Side-chain substitutions in an antibody Fv directed at a Hahella DUF6916 protein

The starting design is an antibody Fv that sits across several strands and an adjoining loop of a DUF6916 domain-containing protein from Hahella. All structures and effects on binding described here are computed predictions, not measurements.

Target sequence: MFTHDQFQSNQDKTFYATYDSSQPPLELTLVEVSDKKELGGGFESFSVIFKAGKDKGLMPQQTCAVKNDNCGAHDIFIVPVAEKDDCYLYESVFSYKVGN

Starting design: VH: EVTLKESGPALVKPTQTLTLTCTFSGFSLSNGLVGVGWIRQPPGKALEWLANIDHEDKKYYNPSLKNRLTISKDTSKNQVVLTMTNMDPVDTATYYCARVKFTYYDVWGQGTMVTVSS VL: DIQMTQSPSSLSASVGDRVTITCLASEDIFRILAWYQQKPGKAPKLLIFAARRLQSGVPSRFSGSGSGTDYTLTISSLQPEDFATYYCQQGFLDRYTFGGGTKVEIK

A model of the two together, with the target as the first chain:
């Protein structure tokens, strides 16, 4: 799993999402990392926002392989949340037990 | 301005097939980021999702009703059509069409009341 | 099917009160949750999408929060025009489920 520290250290860096094997990876720019929030029961949550250009269309909600040169590759669930003039915004939410 | 309007019969007899048409304006399903869905509401009861169709003609159905529902679109007419077979009095409801953006219904039609009675 | 359990089913409150409505999903829905307001005889109106994002034109007294299975709509200072029924809706994996609704009545 990507960690909060890994995302914080890679603000504004490119991540690559592979969800259609017939296409090159989608380039995601990490534009926001939320603060950690307690959920109770020893669990924490944080979220990240990515942006992507519109040239490859909208990526629907799904789990896909996401890679960053500094953080490695992990499967994460990604959800489109907004359309801007030149890009789409996507959110991934992470929930985990503290100490993991 | 985005609008949607439902049309179809106000009265249907049990066992008949209901056909509802959603006519919309202010957006397109040919190259858009949006779809159209159908939601119903029996009098005094909660909202119930029926079906969605997107710009790539991908179709999503409520699993409990899947055998009875068919959704289709005519992009050139800005219309989406829902058919529901084997109508029963429990299907009496207001039927809405609405634009779905991502997974949320951001603009709704006014609704059309369909009564199923013998 | 993901069940959405909404509570309370109804409440009465005074103008100016802080009102909180909850939805519990039967499994994680990853913030794929919307809140709608419906007044008698009218179509629903989208208030909140993606659990916490305010729809354009919606007053800032409305807010949404939550993640995982637990979600909340809050009205920070209830106004007379907020008398309505409120519904949550999840859309995880393109299977849509609405909560049972919460009727808010002004005392």
């Amino acid at each position: 799993m990507f960690t909060h520290d890994q995302f914080q250290s890679n603000q504004d860096k490119t991540f690559y999402a592979t969800y259609d094997s017939s296409q090159p990876p989608l380039e995601l720019t990490l534009v926001e990392v939320s603060d950690k929030k307690e959920l109770g029961g020893g669990f924490e949550s944080f979220s990240v926002i990515f942006k992507a250009g519109k040239d490859k269309g909208l990526m629907p909600q799904q789990t896909c392989a996401v890679k960053n040169d500094n953080c490695g590759a992990h499967d994460i669930f990604i959800v489109p949340v907004a359309e801007k003039d030149d890009c789409y915004l996507y959110e991934s939410v992470f929930s985990y037990k503290v100490g993991n | 301005e985005v609008t949607l309007k439902e049309s179809g019969p106000a009265l249907v007899k049990p066992t008949q097939t209901l056909t509802l048409t959603c006519t919309f304006s202010g957006f397109s399903l040919s190259n858009g980021l949006v779809g159209v869905g159908w939601i119903r509401q029996p009098p005094g009861k909660a909202l119930e999702w029926l079906a969605n169709i997107d710009h790539e003609d991908k179709k999503y159905y409520n699993p409990s009703l899947k055998n009875r529902l068919t959704i289709s679109k005519d992009t050139s007419k800005n219309q989406v059509v829902l058919t529901m077979t084997n109508m029963d009095p429990v299907d009496t409801a207001t039927y809405y069409c609405a634009r779905v953006k991502f997974t949320y219904y951001d603009v709704w039609g006014q609704g059309t009341m369909v009564t199923v009675s013998s | 099917d993901i069940q959405m359990t909404q509570s309370p089913s109804s409440l009465s409150a005074s103008v100016g009160d802080r009102v909180t409505i909850t939805c519990l999903a039967s499994e994680d829905i990853f913030r794929i949750l919307a809140w709608y307001q419906q007044k008698p005889g009218k179509a629903p109106k989208l208030l909140i999408f993606a659990a916490r994002r305010l729809q354009s034109g919606v007053p800032s007294r409305f807010s949404g929060s939550g993640s995982g299975t637990d979600y909340t709509l809050t009205i920070s200072s209830l106004q007379p025009e907020d008398f309505a029924t409120y519904y949550c809706q999840q859309g995880f994996l393109d299977r849509y489920t609405f909560g049972g609704g919460t009727k808010v009545e002004i005392k």

Numbering is sequential along each chain. Binder residues carry the prefix VH or VL, and all others belong to the target. VL Phe30, VL Ile32 and VL Phe92 gather around Phe77, while VH Phe102 lies against Leu58 and the stretch from Pro80 to Glu83. Salt bridges join VH Lys101 to Glu83, and both VL Arg31 and VL Arg52 to Glu91. The backbone of CDR-L3 hydrogen bonds to Gln61.

Against the starting design, VH Leu33 to Ser with VL Arg31 to His likely wins on binding by a wide margin. In CDR-H1, the leucine touches Glu83 and Tyr88, whereas the smaller serine meets Leu58 and Tyr88. In CDR-L1, histidine gives up the arginine's salt bridge and its hydrogen bond to Ser47, but rests against Glu91, hydrogen bonds to it and keeps contact with Val93. Compact polar groups may fit better near these glutamates, though neither substitution can be credited alone. This variant becomes the current lead.

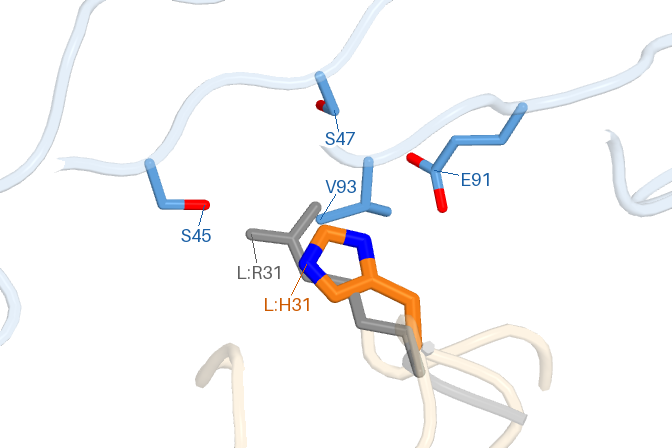
VL Arg31 to His, with the old side chain in gray, the new one in orange, and target residues Ser45, Ser47, Glu91 and Val93 in blue. Only one of the repeated predictions is pictured each time, with dashes for its possible hydrogen bonds; the text goes by what most predictions agree on, which may be fewer bonds.

VH Gly32 to Leu is predicted to be stronger than the current lead. The glycine has no lasting contact, while leucine reaches Gly57 in the target loop. The added nonpolar contact seems to outweigh the loss of one between VL Arg53 and Val81, and the substitution is carried forward.

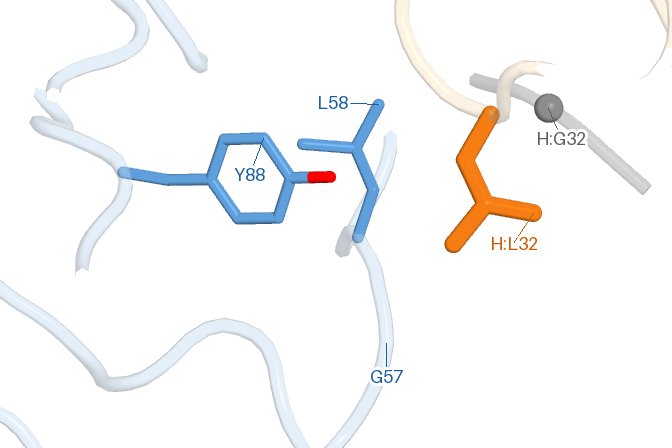
VH Gly32 to Leu beside Gly57, Leu58 and Tyr88.

The variant combining VH Phe102 to Val with VL Ile32 to Gln should bind far less avidly than the current lead. The phenylalanine in CDR-H3 spans Leu58 and Pro80 to Glu83, and the isoleucine covers Phe77 and Val79. The variant cannot be placed reliably, so its contacts are unknown. Shrinking one hydrophobic side chain and making the other polar plausibly leaves both patches poorly covered.

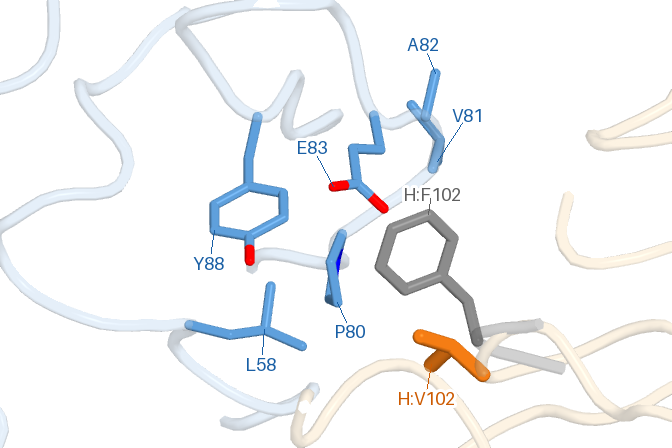
VH Phe102 to Val, laid onto the earlier pose, with Leu58, Pro80 to Glu83 and Tyr88.

For VH Ser33 to Val with VL Leu93 to Asp, the model predicts impaired binding. In the current lead the serine hydrogen bonds to Glu83; valine has no hydroxyl and leans on Tyr88 instead. The leucine touches Phe77 and bonds to Gln61 through its backbone, and aspartate keeps neither interaction. VL Phe92 gains a backbone bond to Gln61, but VH Leu32 leaves Gly57. Either substitution could account for the decline.

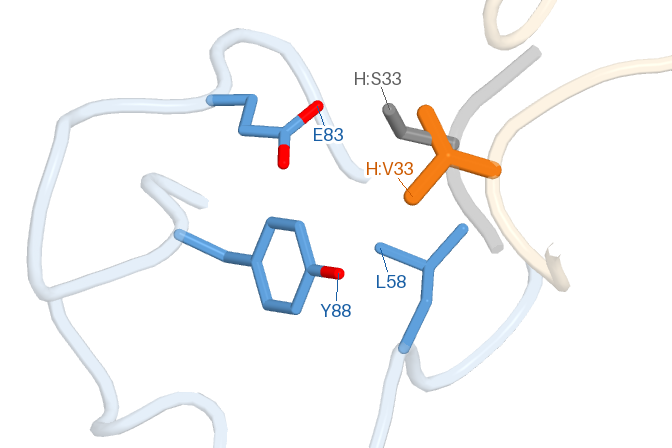
VH Ser33 to Val beside Leu58, Glu83 and Tyr88.

Against the current lead, VL Ala50 to Lys with VL Phe92 to Met likely loses heavily on binding. The alanine sits against Val81 and the phenylalanine against Phe77, but no dependable arrangement emerges for their replacements. A long, charged lysine may not fit where a methyl group does, and methionine forfeits an aromatic pairing.

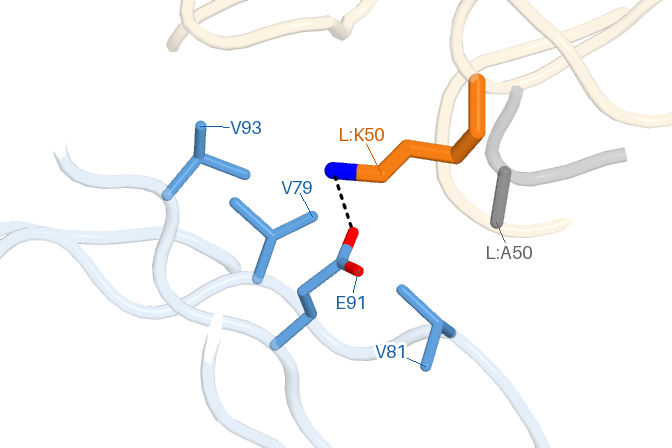
VL Ala50 to Lys among Val79, Val81, Glu91 and Val93.

VH Tyr104 to Phe is roughly equivalent to the current lead in predicted binding. Removing the hydroxyl removes a hydrogen bond to the backbone of Val81, and the remaining ring makes no persistent contact. That bond therefore appears to contribute little. The lead keeps its tyrosine.

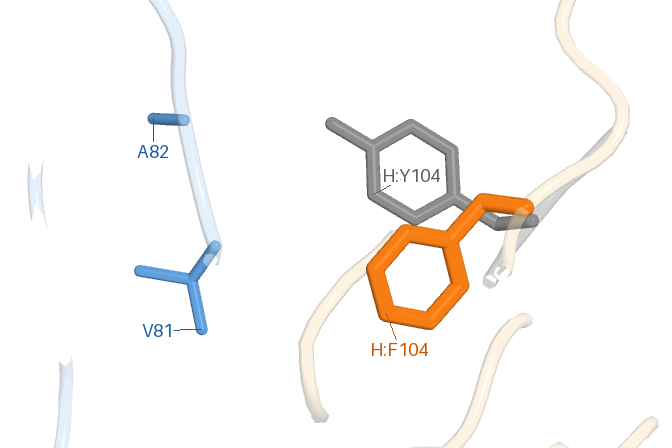
VH Tyr104 to Phe near Val81 and Ala82.

A variant bearing VL His31 to Met and VL Phe92 to Asp should bind much less avidly than the current lead. Methionine cannot reproduce the histidine's hydrogen bond to Glu91, and aspartate puts a charge where a ring meets Phe77. Both are plausible costs, but the modelled placement is too uncertain to show new contacts.

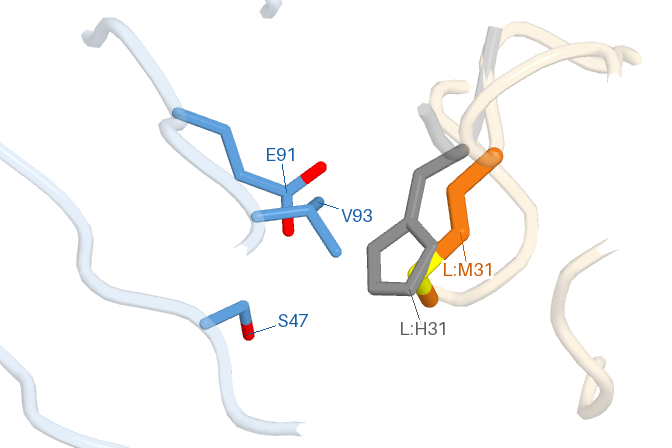
VL His31 to Met beside Ser47, Glu91 and Val93.

Modelling VL Phe30 to Asn gives severely impaired binding. The phenylalanine lies against Phe77, and with a small polar amide in its place the Fv finds no well-defined position. Because this substitution is made alone, it points directly to the value of hydrophobic cover over Phe77.

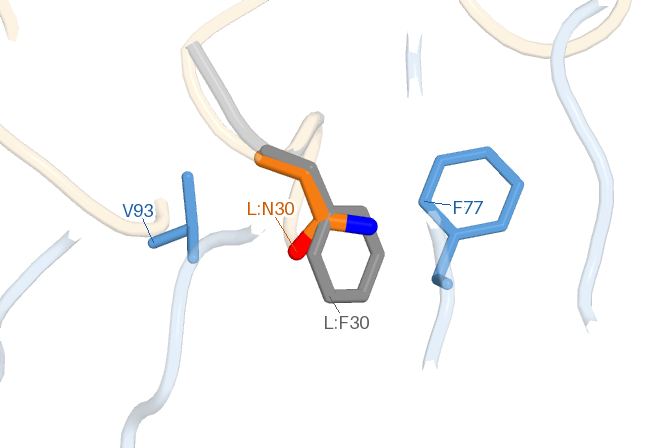
VL Phe30 to Asn, laid onto the earlier pose, with Phe77 and Val93.

Set against the current lead, VH Phe102 to Trp with VL Ile32 to Val likely loses a great deal of binding. Tryptophan touches the same residues as phenylalanine, while the shorter valine keeps Val79 but no longer reaches Phe77. Elsewhere, VL Arg53 regains Val81 and VL Asp94 bonds to Gln61, but VH Leu32 loses Gly57 and VL Ser67 loses a hydrogen bond to Ser45. A gap beside Phe77 or crowding by the larger ring could be responsible.

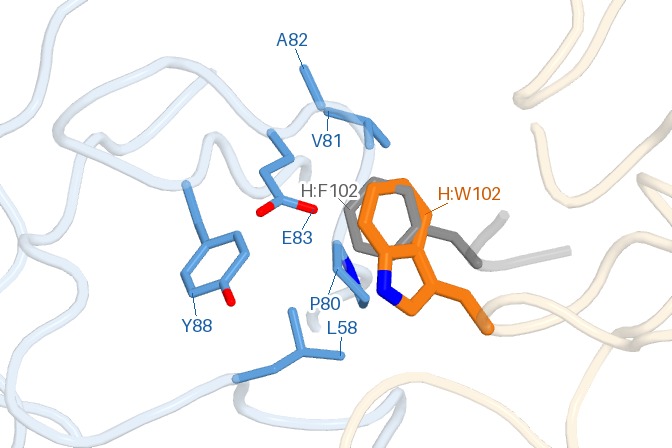
VH Phe102 to Trp with Leu58, Pro80 to Glu83 and Tyr88.

VH Phe102 to Trp with VL Ile32 to Asn is computed to be weaker than the current lead. The Fv adopts a different pose, in which tryptophan leaves Leu58, contacts Ile49, Val81 and Leu89, hydrogen bonds to Glu32 and makes a backbone bond with Lys84. Asparagine abandons Phe77 and Val79 and only grazes Val81 to Glu83. The rearrangement means that this variant says little about either side chain in the original site.

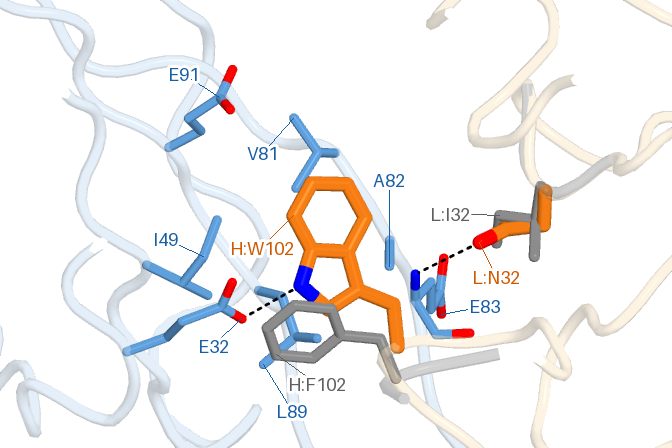
VH Phe102 to Trp and VL Ile32 to Asn, with the old binder laid onto the new pose, near Glu32, Ile49, Val81 to Glu83 and Leu89.

With VH Ser33 to Arg and VL Phe92 to Trp, the Fv should bind far less avidly than the current lead. The serine's bond to Glu83 and the phenylalanine's contact with Phe77 give way to a complex that cannot be modelled with confidence. Arginine could in principle pair with the glutamate, but both replacements are larger, and either may exceed the space available.

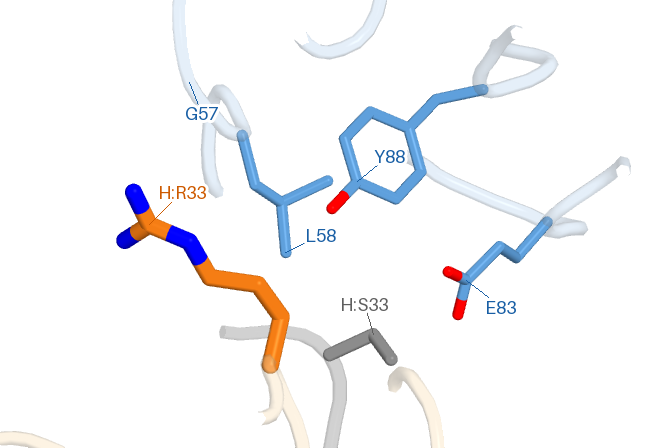
VH Ser33 to Arg, laid onto the earlier pose, with Gly57, Leu58, Glu83 and Tyr88.

The prediction for VL Arg52 to Lys is essentially unaltered binding. In the current lead this CDR-L2 arginine forms salt bridges with Glu32 and Glu91, whereas lysine only brushes Glu32. The bridges seem dispensable, at least while the positive charge remains. The lead retains arginine.

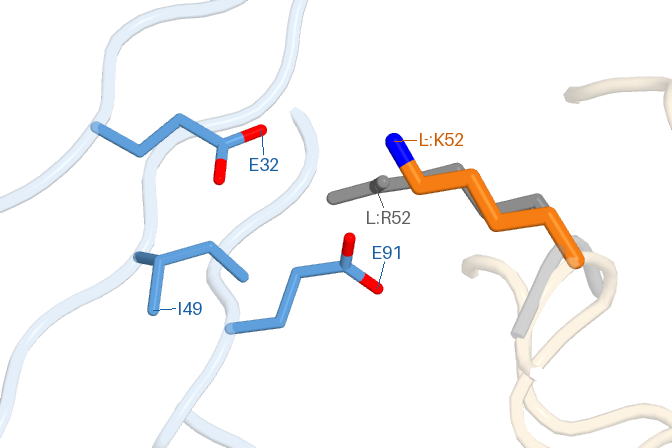
VL Arg52 to Lys near Glu32, Ile49 and Glu91.

Against the current lead, VL Gly91 to Asn likely loses on binding by a large margin. The glycine's backbone hydrogen bonds to Gln61, and the variant has no trustworthy placement. An added side chain may obstruct this close approach or distort CDR-L3.

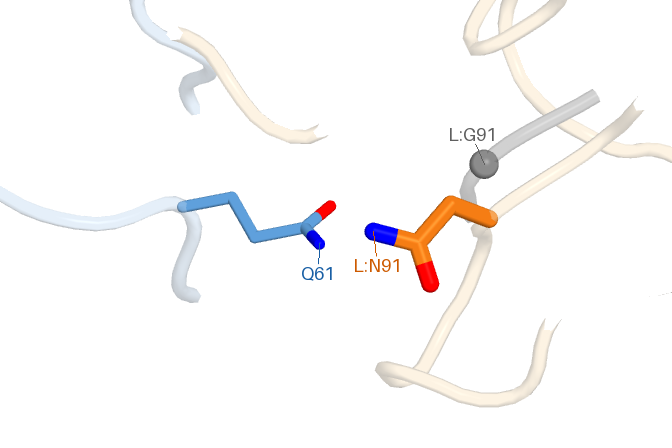
VL Gly91 to Asn beside Gln61.

Compared with the current lead, VL Asp94 to Tyr is predicted to be stronger. The aspartate scarcely reaches Gln61, whereas tyrosine lies against Pro60 and Gln61 and hydrogen bonds to the latter's backbone. Aromatic rings pair well with proline, which may explain why tyrosine suits this loop. The substitution joins the lead.

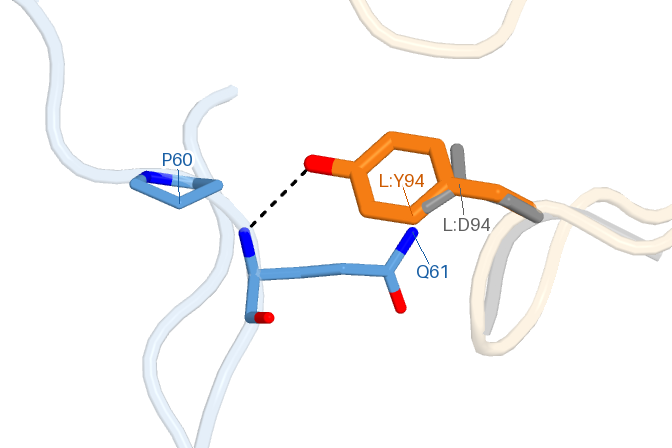
VL Asp94 to Tyr beside Pro60 and Gln61.

The VL Arg53 to Leu variant should bind more avidly than the current lead. The arginine only skims Ile49, Val81 and Leu89, and leucine makes no stable contact, so the contacts do not explain the gain. Removing a charge beside a hydrophobic patch is one possibility. The substitution is kept.

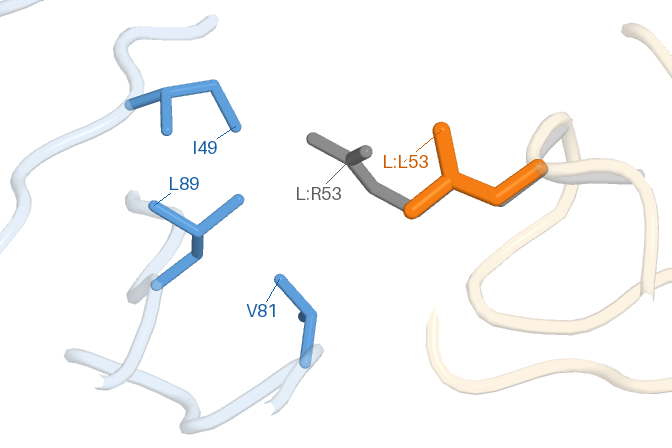
VL Arg53 to Leu near Ile49, Val81 and Leu89.

The best design of the series thus carries VH Leu32, VH Ser33, VL His31, VL Leu53 and VL Tyr94. Its interface is modelled confidently, and its predicted binding is far better than that of the starting design.

Final design: VH: EVTLKESGPALVKPTQTLTLTCTFSGFSLSNLSVGVGWIRQPPGKALEWLANIDHEDKKYYNPSLKNRLTISKDTSKNQVVLTMTNMDPVDTATYYCARVKFTYYDVWGQGTMVTVSS VL: DIQMTQSPSSLSASVGDRVTITCLASEDIFHILAWYQQKPGKAPKLLIFAARLLQSGVPSRFSGSGSGTDYTLTISSLQPEDFATYYCQQGFLYRYTFGGGTKVEIK

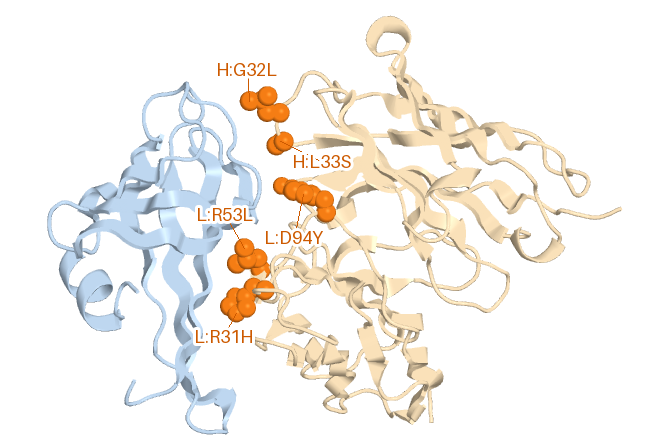
The whole final complex, with the target in pale blue, the binder in pale orange and side chains that differ from the start as orange spheres.

For this target, the predictions favor hydrophobic cover over the strand running from Phe77 to Ala82. VL Phe30, VL Ile32, VL Phe92 and VL Leu93 surround Phe77, the small VL Ala50 meets Val81, and VH Phe102 extends the cover to Leu58. Of these, only VL Phe30 is tested alone. Along the target loop, the predictions favor leucine at VH 32, tyrosine at VL 94 and glycine at VL 91.

Near Glu83 and Glu91, the preferred pair is compact and polar, VH Ser33 with VL His31, alongside the positive charges of VH Lys101 and VL Arg52. Leucine is preferred to arginine at VL 53, and conservative changes at VH 104 and VL 52 make little difference. The changes to avoid, mostly inferred from paired substitutions, are polar or shortened side chains around Phe77, a smaller or larger residue at VH 102, and added bulk at VH 33, VL 50 or VL 91.